User: What surface of the target does this minibinder cover? The target is a DUF2007 domain-containing protein from the Bacteroidota/Chlorobiota group.

Target sequence: MPYCPICGYEYEEGIKICPDCNSPLEESEPLICFNCEDILPNKNIFCPHCGYIQTEFLSDEEDIMCEVHPDVEATGCCVICGKAVCSDCAVEHNGRLFCNKDEHIKISENWVVIFTTNLEYEAEMVKANLEGAGIPCMVFSQRDHAYGVTIGDMAIVNVMVQKTNLKEAQEYLNQINLFGENSEEEDN

Starting binder: NLPGETEEERRMREMMEMMERMMEHFGLRFRRMRRNGGSEQEFRQAMQAMLFFAIFIYKRYLQ

Model: The binder's two helices mainly cover a helical stretch of the target from Tyr121 to Gly132, along with a second patch where a helix bearing Tyr172 and Gln175 runs into a loop containing Leu178 and Phe179. All structures and outcomes here reflect a computational view of the interface, not laboratory measurements. Each candidate is compared with the parent sequence, the best design up to that point.

User: What does R29K/R60K do?

Model: The pair is predicted to improve binding greatly. In the binder's first helix, Arg29 hydrogen-bonds to the backbone of target Ile176, whereas Lys29 reaches the backbones of Asn177 and Gly180. Binder Arg32 also gains packing and a salt bridge with target Glu181. In the second helix, Lys60 keeps the salt bridge to target Glu124. A better fit to the loop is plausible, but neither substitution can be credited alone. Both enter the parent sequence.

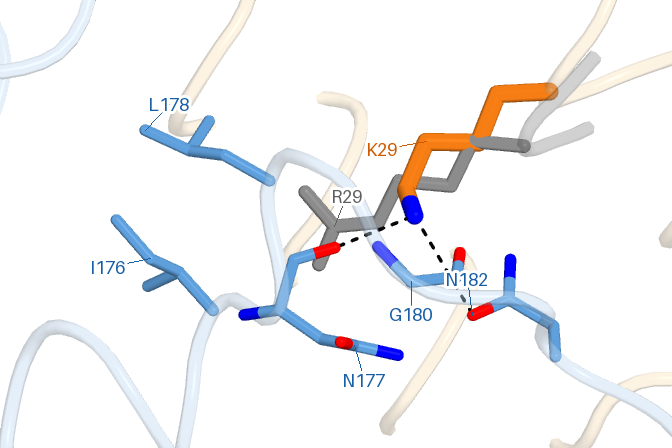
R29K is shown with the old side chain gray, the new one orange, and target residues including Ile176, Asn177 and Gly180 blue. Dashes in these pictures mark polar contacts in a single prediction; the description keeps to bonds found in a majority of the models.

User: How about F26L?

Model: It is predicted to be very damaging. Binder Phe26 rests against target Met125, and with leucine the binder has no reliable placement. The methionine probably suits a broad aromatic face, so Phe26 stays.

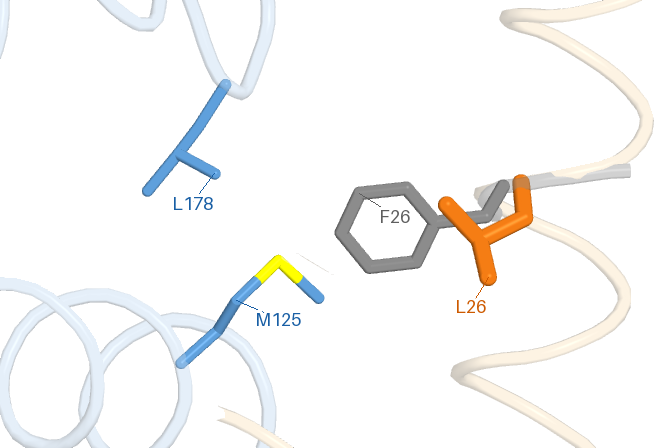
F26L is overlaid on the parent's pose beside target Met125 and Leu178.

User: And K29W?

Model: This is computed to be strongly unfavorable. Tryptophan lies against target Ile176 and Leu178, and binder Gln45 gains contact with Ile176. However, lysine's backbone hydrogen bonds disappear, as do binder Arg32's contacts with target Glu181. The added packing apparently cannot replace those polar links.

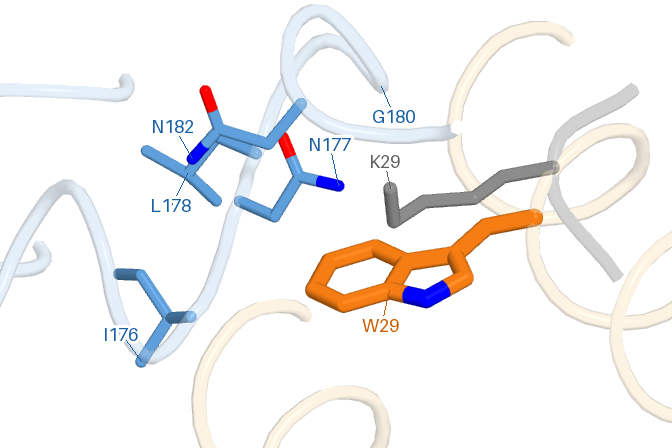
K29W appears with target Ile176, Asn177, Leu178 and Gly180.

User: What happens with H25F?

Model: It is predicted to be tolerated, with little change either way. Both rings contact target Met125 and Phe179. Phenylalanine trades histidine's hydrogen bond to the backbone of target Leu178 for packing on that residue, while binder Arg32 loses its packing on target Glu181. These effects may cancel, and the parent sequence keeps His25.

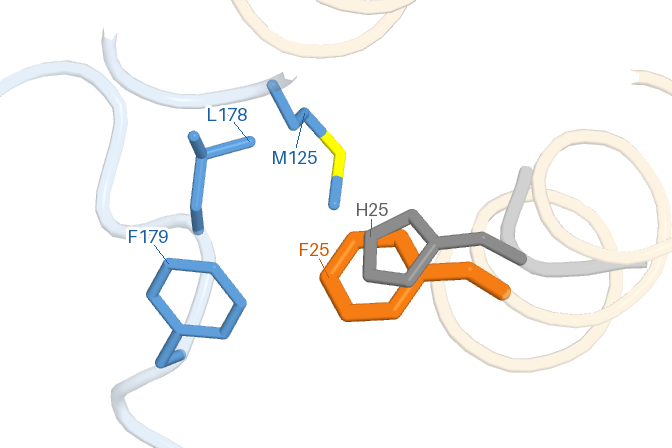
Target Met125, Leu178 and Phe179 are drawn around H25F.

User: What about F52Q, in the second helix?

Model: That is predicted to impair binding severely. Glutamine still touches target Asn129 and Gly132, but binder Gln48 loses its hydrogen bond to target Tyr172. Glycine leaves a shallow spot on a helix, which a flat ring probably covers better than a flexible amide.

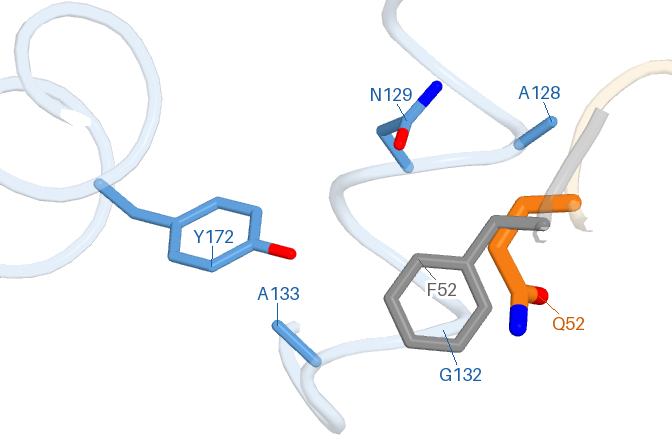
F52Q is shown near target Asn129, Gly132 and Tyr172.

User: How does E42D/Q48R fare?

Model: This candidate is predicted to be harmful. Binder Glu42 only grazes target Asn182, and the shorter aspartate has no consistent partner. Arg48 brushes target Asn129 and Tyr172 without the hydrogen bond that Gln48 makes to Tyr172. That loss may matter, though the two substitutions are not separated.

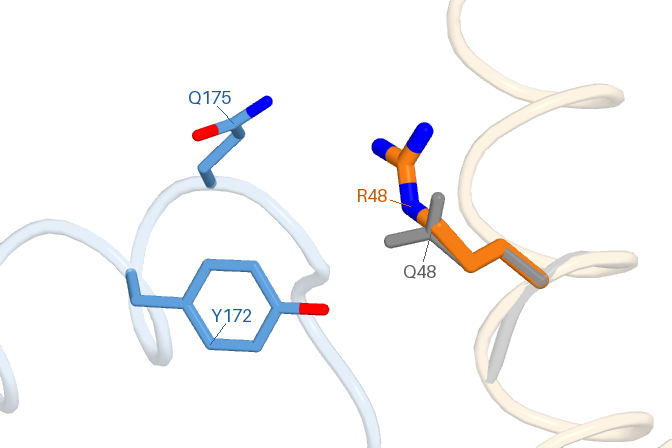
Q48R appears beside target Tyr172 and Gln175.

User: And R21N?

Model: It is predicted to be helpful, and joins the parent sequence. Both arginine and asparagine at this first-helix position lean on target Tyr121, while binder Arg32 loses its packing on target Glu181. The contacts do not explain the gain.

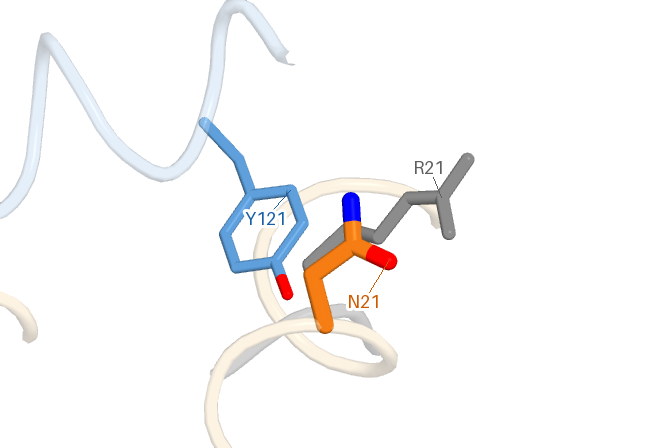
R21N is drawn with target Tyr121.

User: What does F26Y do?

Model: Tyrosine is computed to be highly unfavorable. Where Phe26 meets target Met125 in the parent, this candidate has no dependable bound arrangement. Only a hydroxyl is added, so the site may lack the room or a partner for it. Together with F26L, this suggests a need for both the shape and the nonpolar character of phenylalanine.

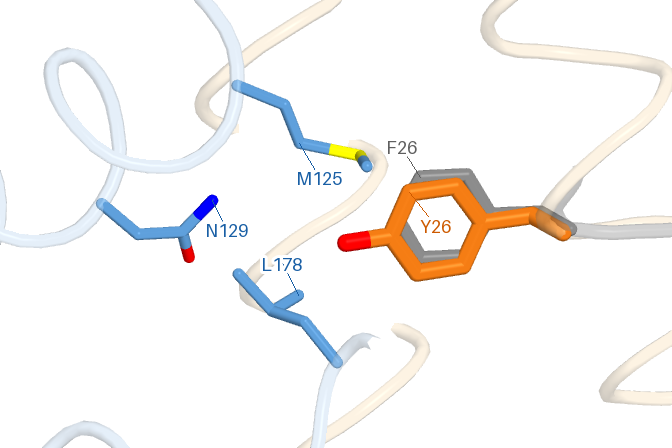
F26Y is laid onto the parent's pose near target Met125, Asn129 and Leu178.

User: How about K29D/N36L?

Model: Together they are predicted to be very harmful. In the parent, Lys29 hydrogen-bonds to the backbone of target Asn177, while binder Asn36 has no persistent contact. The candidate's placement is uncertain. Aspartate's side chain cannot donate that bond, which is a plausible cause, but Leu36 may contribute.

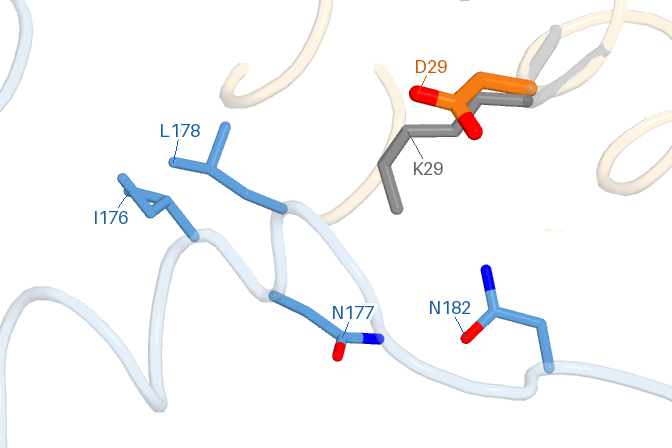
K29D is overlaid on the parent's pose by target Ile176, Asn177, Leu178 and Asn182.

User: What about F56I?

Model: It is predicted to impair binding sharply. Phe56, in the binder's second helix, lies against target Glu124 and Ala128, and no convincing complex emerges with isoleucine. Branching close to the backbone may fit poorly where these helices meet.

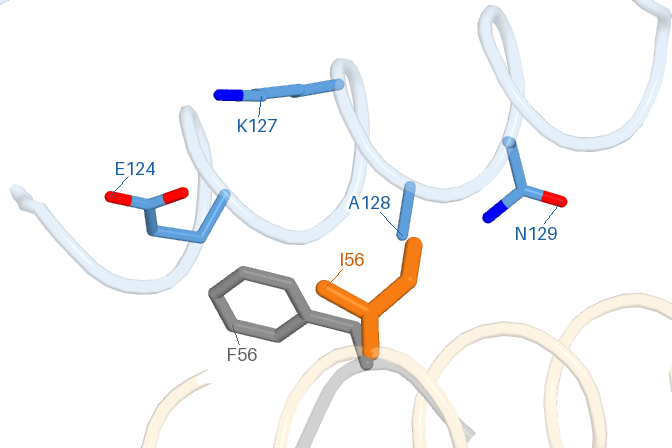
F56I is placed on the parent's pose with target Glu124, Lys127, Ala128 and Asn129.

User: And L28Y?

Model: This is predicted to be harmless, with no real advantage. Binder Leu28 only skims target Asp187, and tyrosine finds no lasting contact, as might be expected at the margin of an interface. Leu28 is retained.

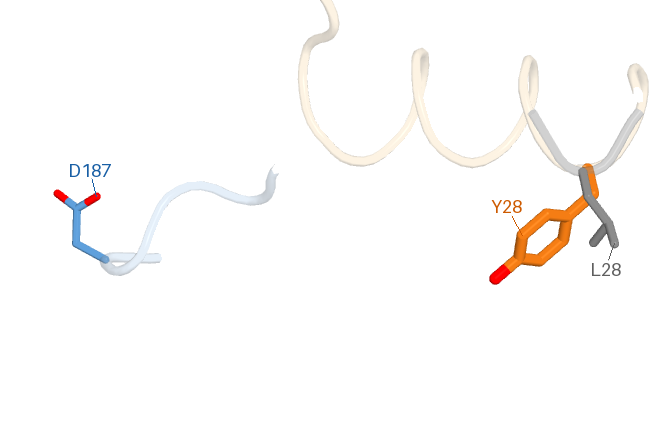
L28Y is shown with target Asp187.

User: What happens with F53K?

Model: Lysine is predicted to be severely damaging. Binder Phe53 sits against target Glu124 and Met125, and its replacement leaves the binding geometry unresolved. Although lysine could in principle pair with the glutamate, covering the methionine with a ring seems more important.

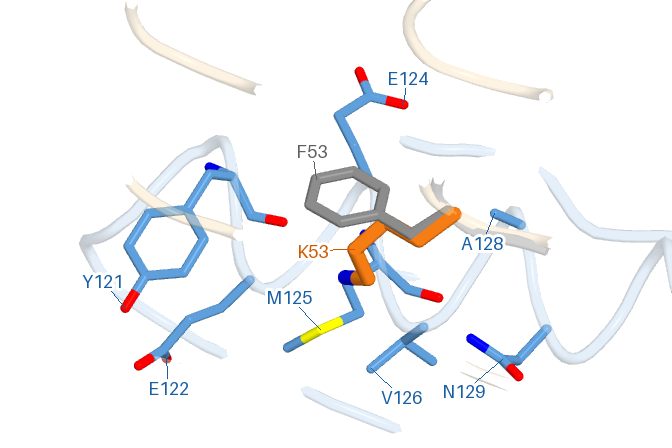
F53K is superimposed on the parent's pose near target Tyr121, Glu124, Met125 and Ala128.

User: How does Q45I/A49Q fare?

Model: The combination is computed to be unfavorable. Binder position 45 shifts from target Gln175 to Ile176. Ala49's backbone hydrogen bond to target Asn129 gives way to Gln49 contacts with Asn129, Ile176 and Leu178, including a hydrogen bond to the Ile176 backbone. Binder Lys29 gains a bond to the backbone of target Leu178, and binder Phe52 reaches target Ala128. These added contacts do not account for the decline.

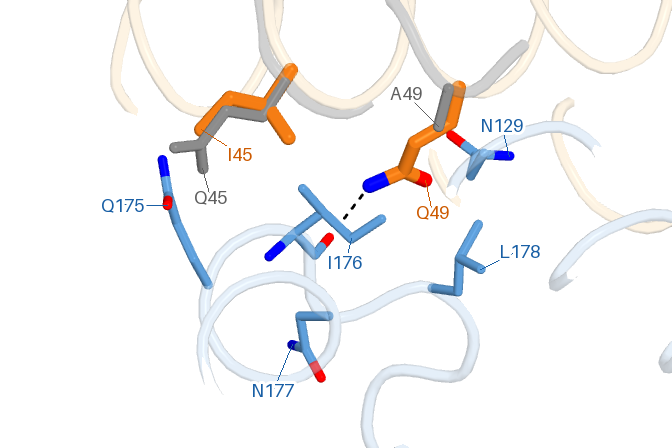
Q45I/A49Q appears with target Asn129, Gln175, Ile176 and Leu178.

User: What about F53N?

Model: It is predicted to be very harmful. Phe53's packing on target Glu124 and Met125 gives way to a complex too uncertain to interpret. A neutral polar residue thus fares much like a charged one, pointing to loss of the large nonpolar ring as the shared cause.

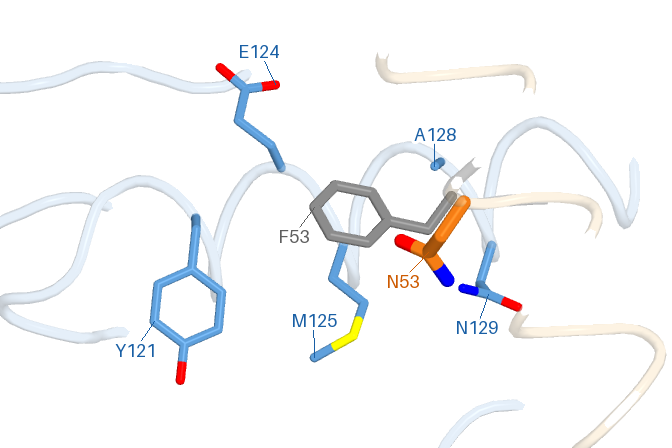
F53N is overlaid on the parent's pose beside target Tyr121, Glu124 and Met125.

User: And A49Q alone?

Model: It is predicted to impair binding greatly. Ala49 lies close enough for its backbone to bond with target Asn129, whereas glutamine yields no trustworthy placement, perhaps through crowding. The milder result for Q45I/A49Q suggests that Ile45 partly accommodates the larger residue.

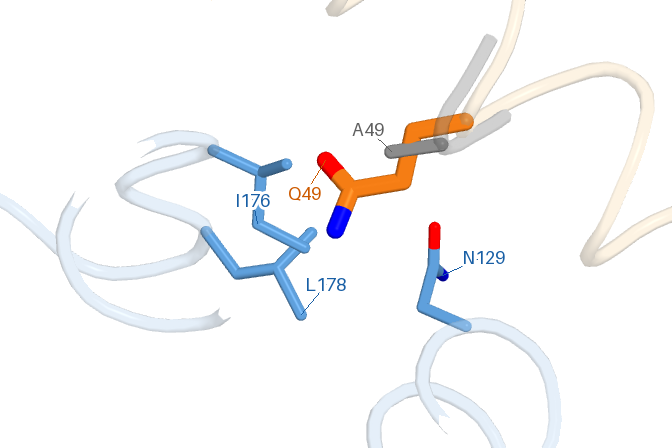
A49Q is laid onto the parent's pose with target Asn129, Ile176 and Leu178.

User: What does A49Q/F52S do?

Model: This pair is computed to be strongly unfavorable. Binder Ala49 and Phe52 both engage target Asn129, with the ring also covering Gly132, and replacing them leaves no clear binding mode. Since A49Q alone is already very costly, serine's own effect is unknown.

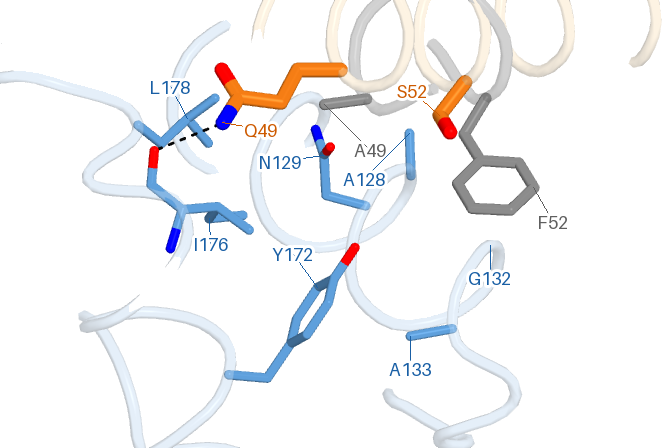
A49Q/F52S is drawn near target Asn129, Gly132, Ile176 and Leu178.

User: How about H25W/K29L?

Model: The candidate is predicted to be highly damaging. In the parent, His25 touches target Met125 and Phe179 and bonds to the Leu178 backbone, while Lys29 bonds to the backbone of target Asn177. With both replaced, the binder cannot be placed reliably. Tryptophan may be too bulky and leucine's side chain cannot hydrogen-bond, but their effects cannot be told apart.

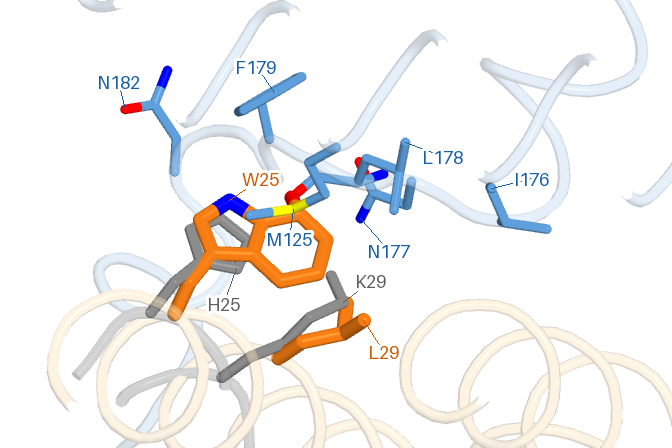
H25W/K29L is shown with target Met125, Asn177, Leu178 and Phe179.

User: And F56S?

Model: Serine is predicted to be highly advantageous, and is carried forward. It keeps Phe56's contact with target Ala128 and gives up the one with Glu124, while binder Phe53 gains packing on target Tyr121. A small residue may let that nearby ring settle better. Isoleucine is also smaller than phenylalanine, so shape or polarity probably matters too.

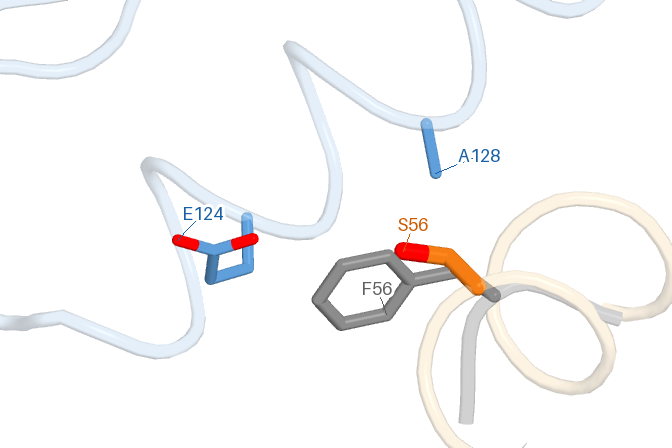
F56S appears beside target Glu124 and Ala128.

User: Which design comes out best, and what does this target want from a binder?

Model: The best carries R21N/R29K/F56S/R60K, a combination predicted to improve binding greatly over the start, with a confidently modelled interface.

Final binder: NLPGETEEERRMREMMEMMENMMEHFGLKFRRMRRNGGSEQEFRQAMQAMLFFAISIYKKYLQ

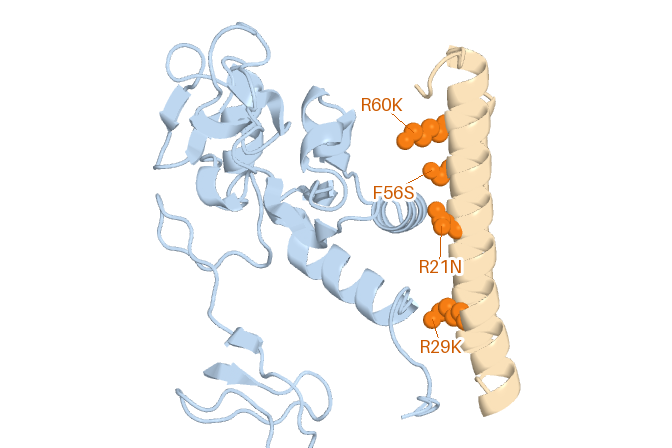
The whole final complex shows the target in pale blue and the binder in pale orange, with side chains that differ from the start as orange spheres.

The predictions favor a core of three binder phenylalanines: Phe26 on target Met125, Phe53 across Tyr121, Glu124 and Met125, and Phe52 over Asn129 and Gly132. Beside these rings they favor small residues, alanine at 49 and serine at 56. Position 25 accepts histidine or phenylalanine, and asparagine is preferred to arginine at 21.

Around that core, the favored design makes polar links: binder Lys29 to the backbone of target Asn177, binder Gln48 to target Tyr172, and salt bridges from binder Arg32 and Lys60 to target Glu181 and Glu124, respectively.

The predictions argue against leucine or tyrosine at binder position 26, polar replacements for the rings at 52 and 53, tryptophan at 29, glutamine at 49 and isoleucine at 56. They also suggest that extra packing on the target's loop is a poor trade for the polar contacts already there.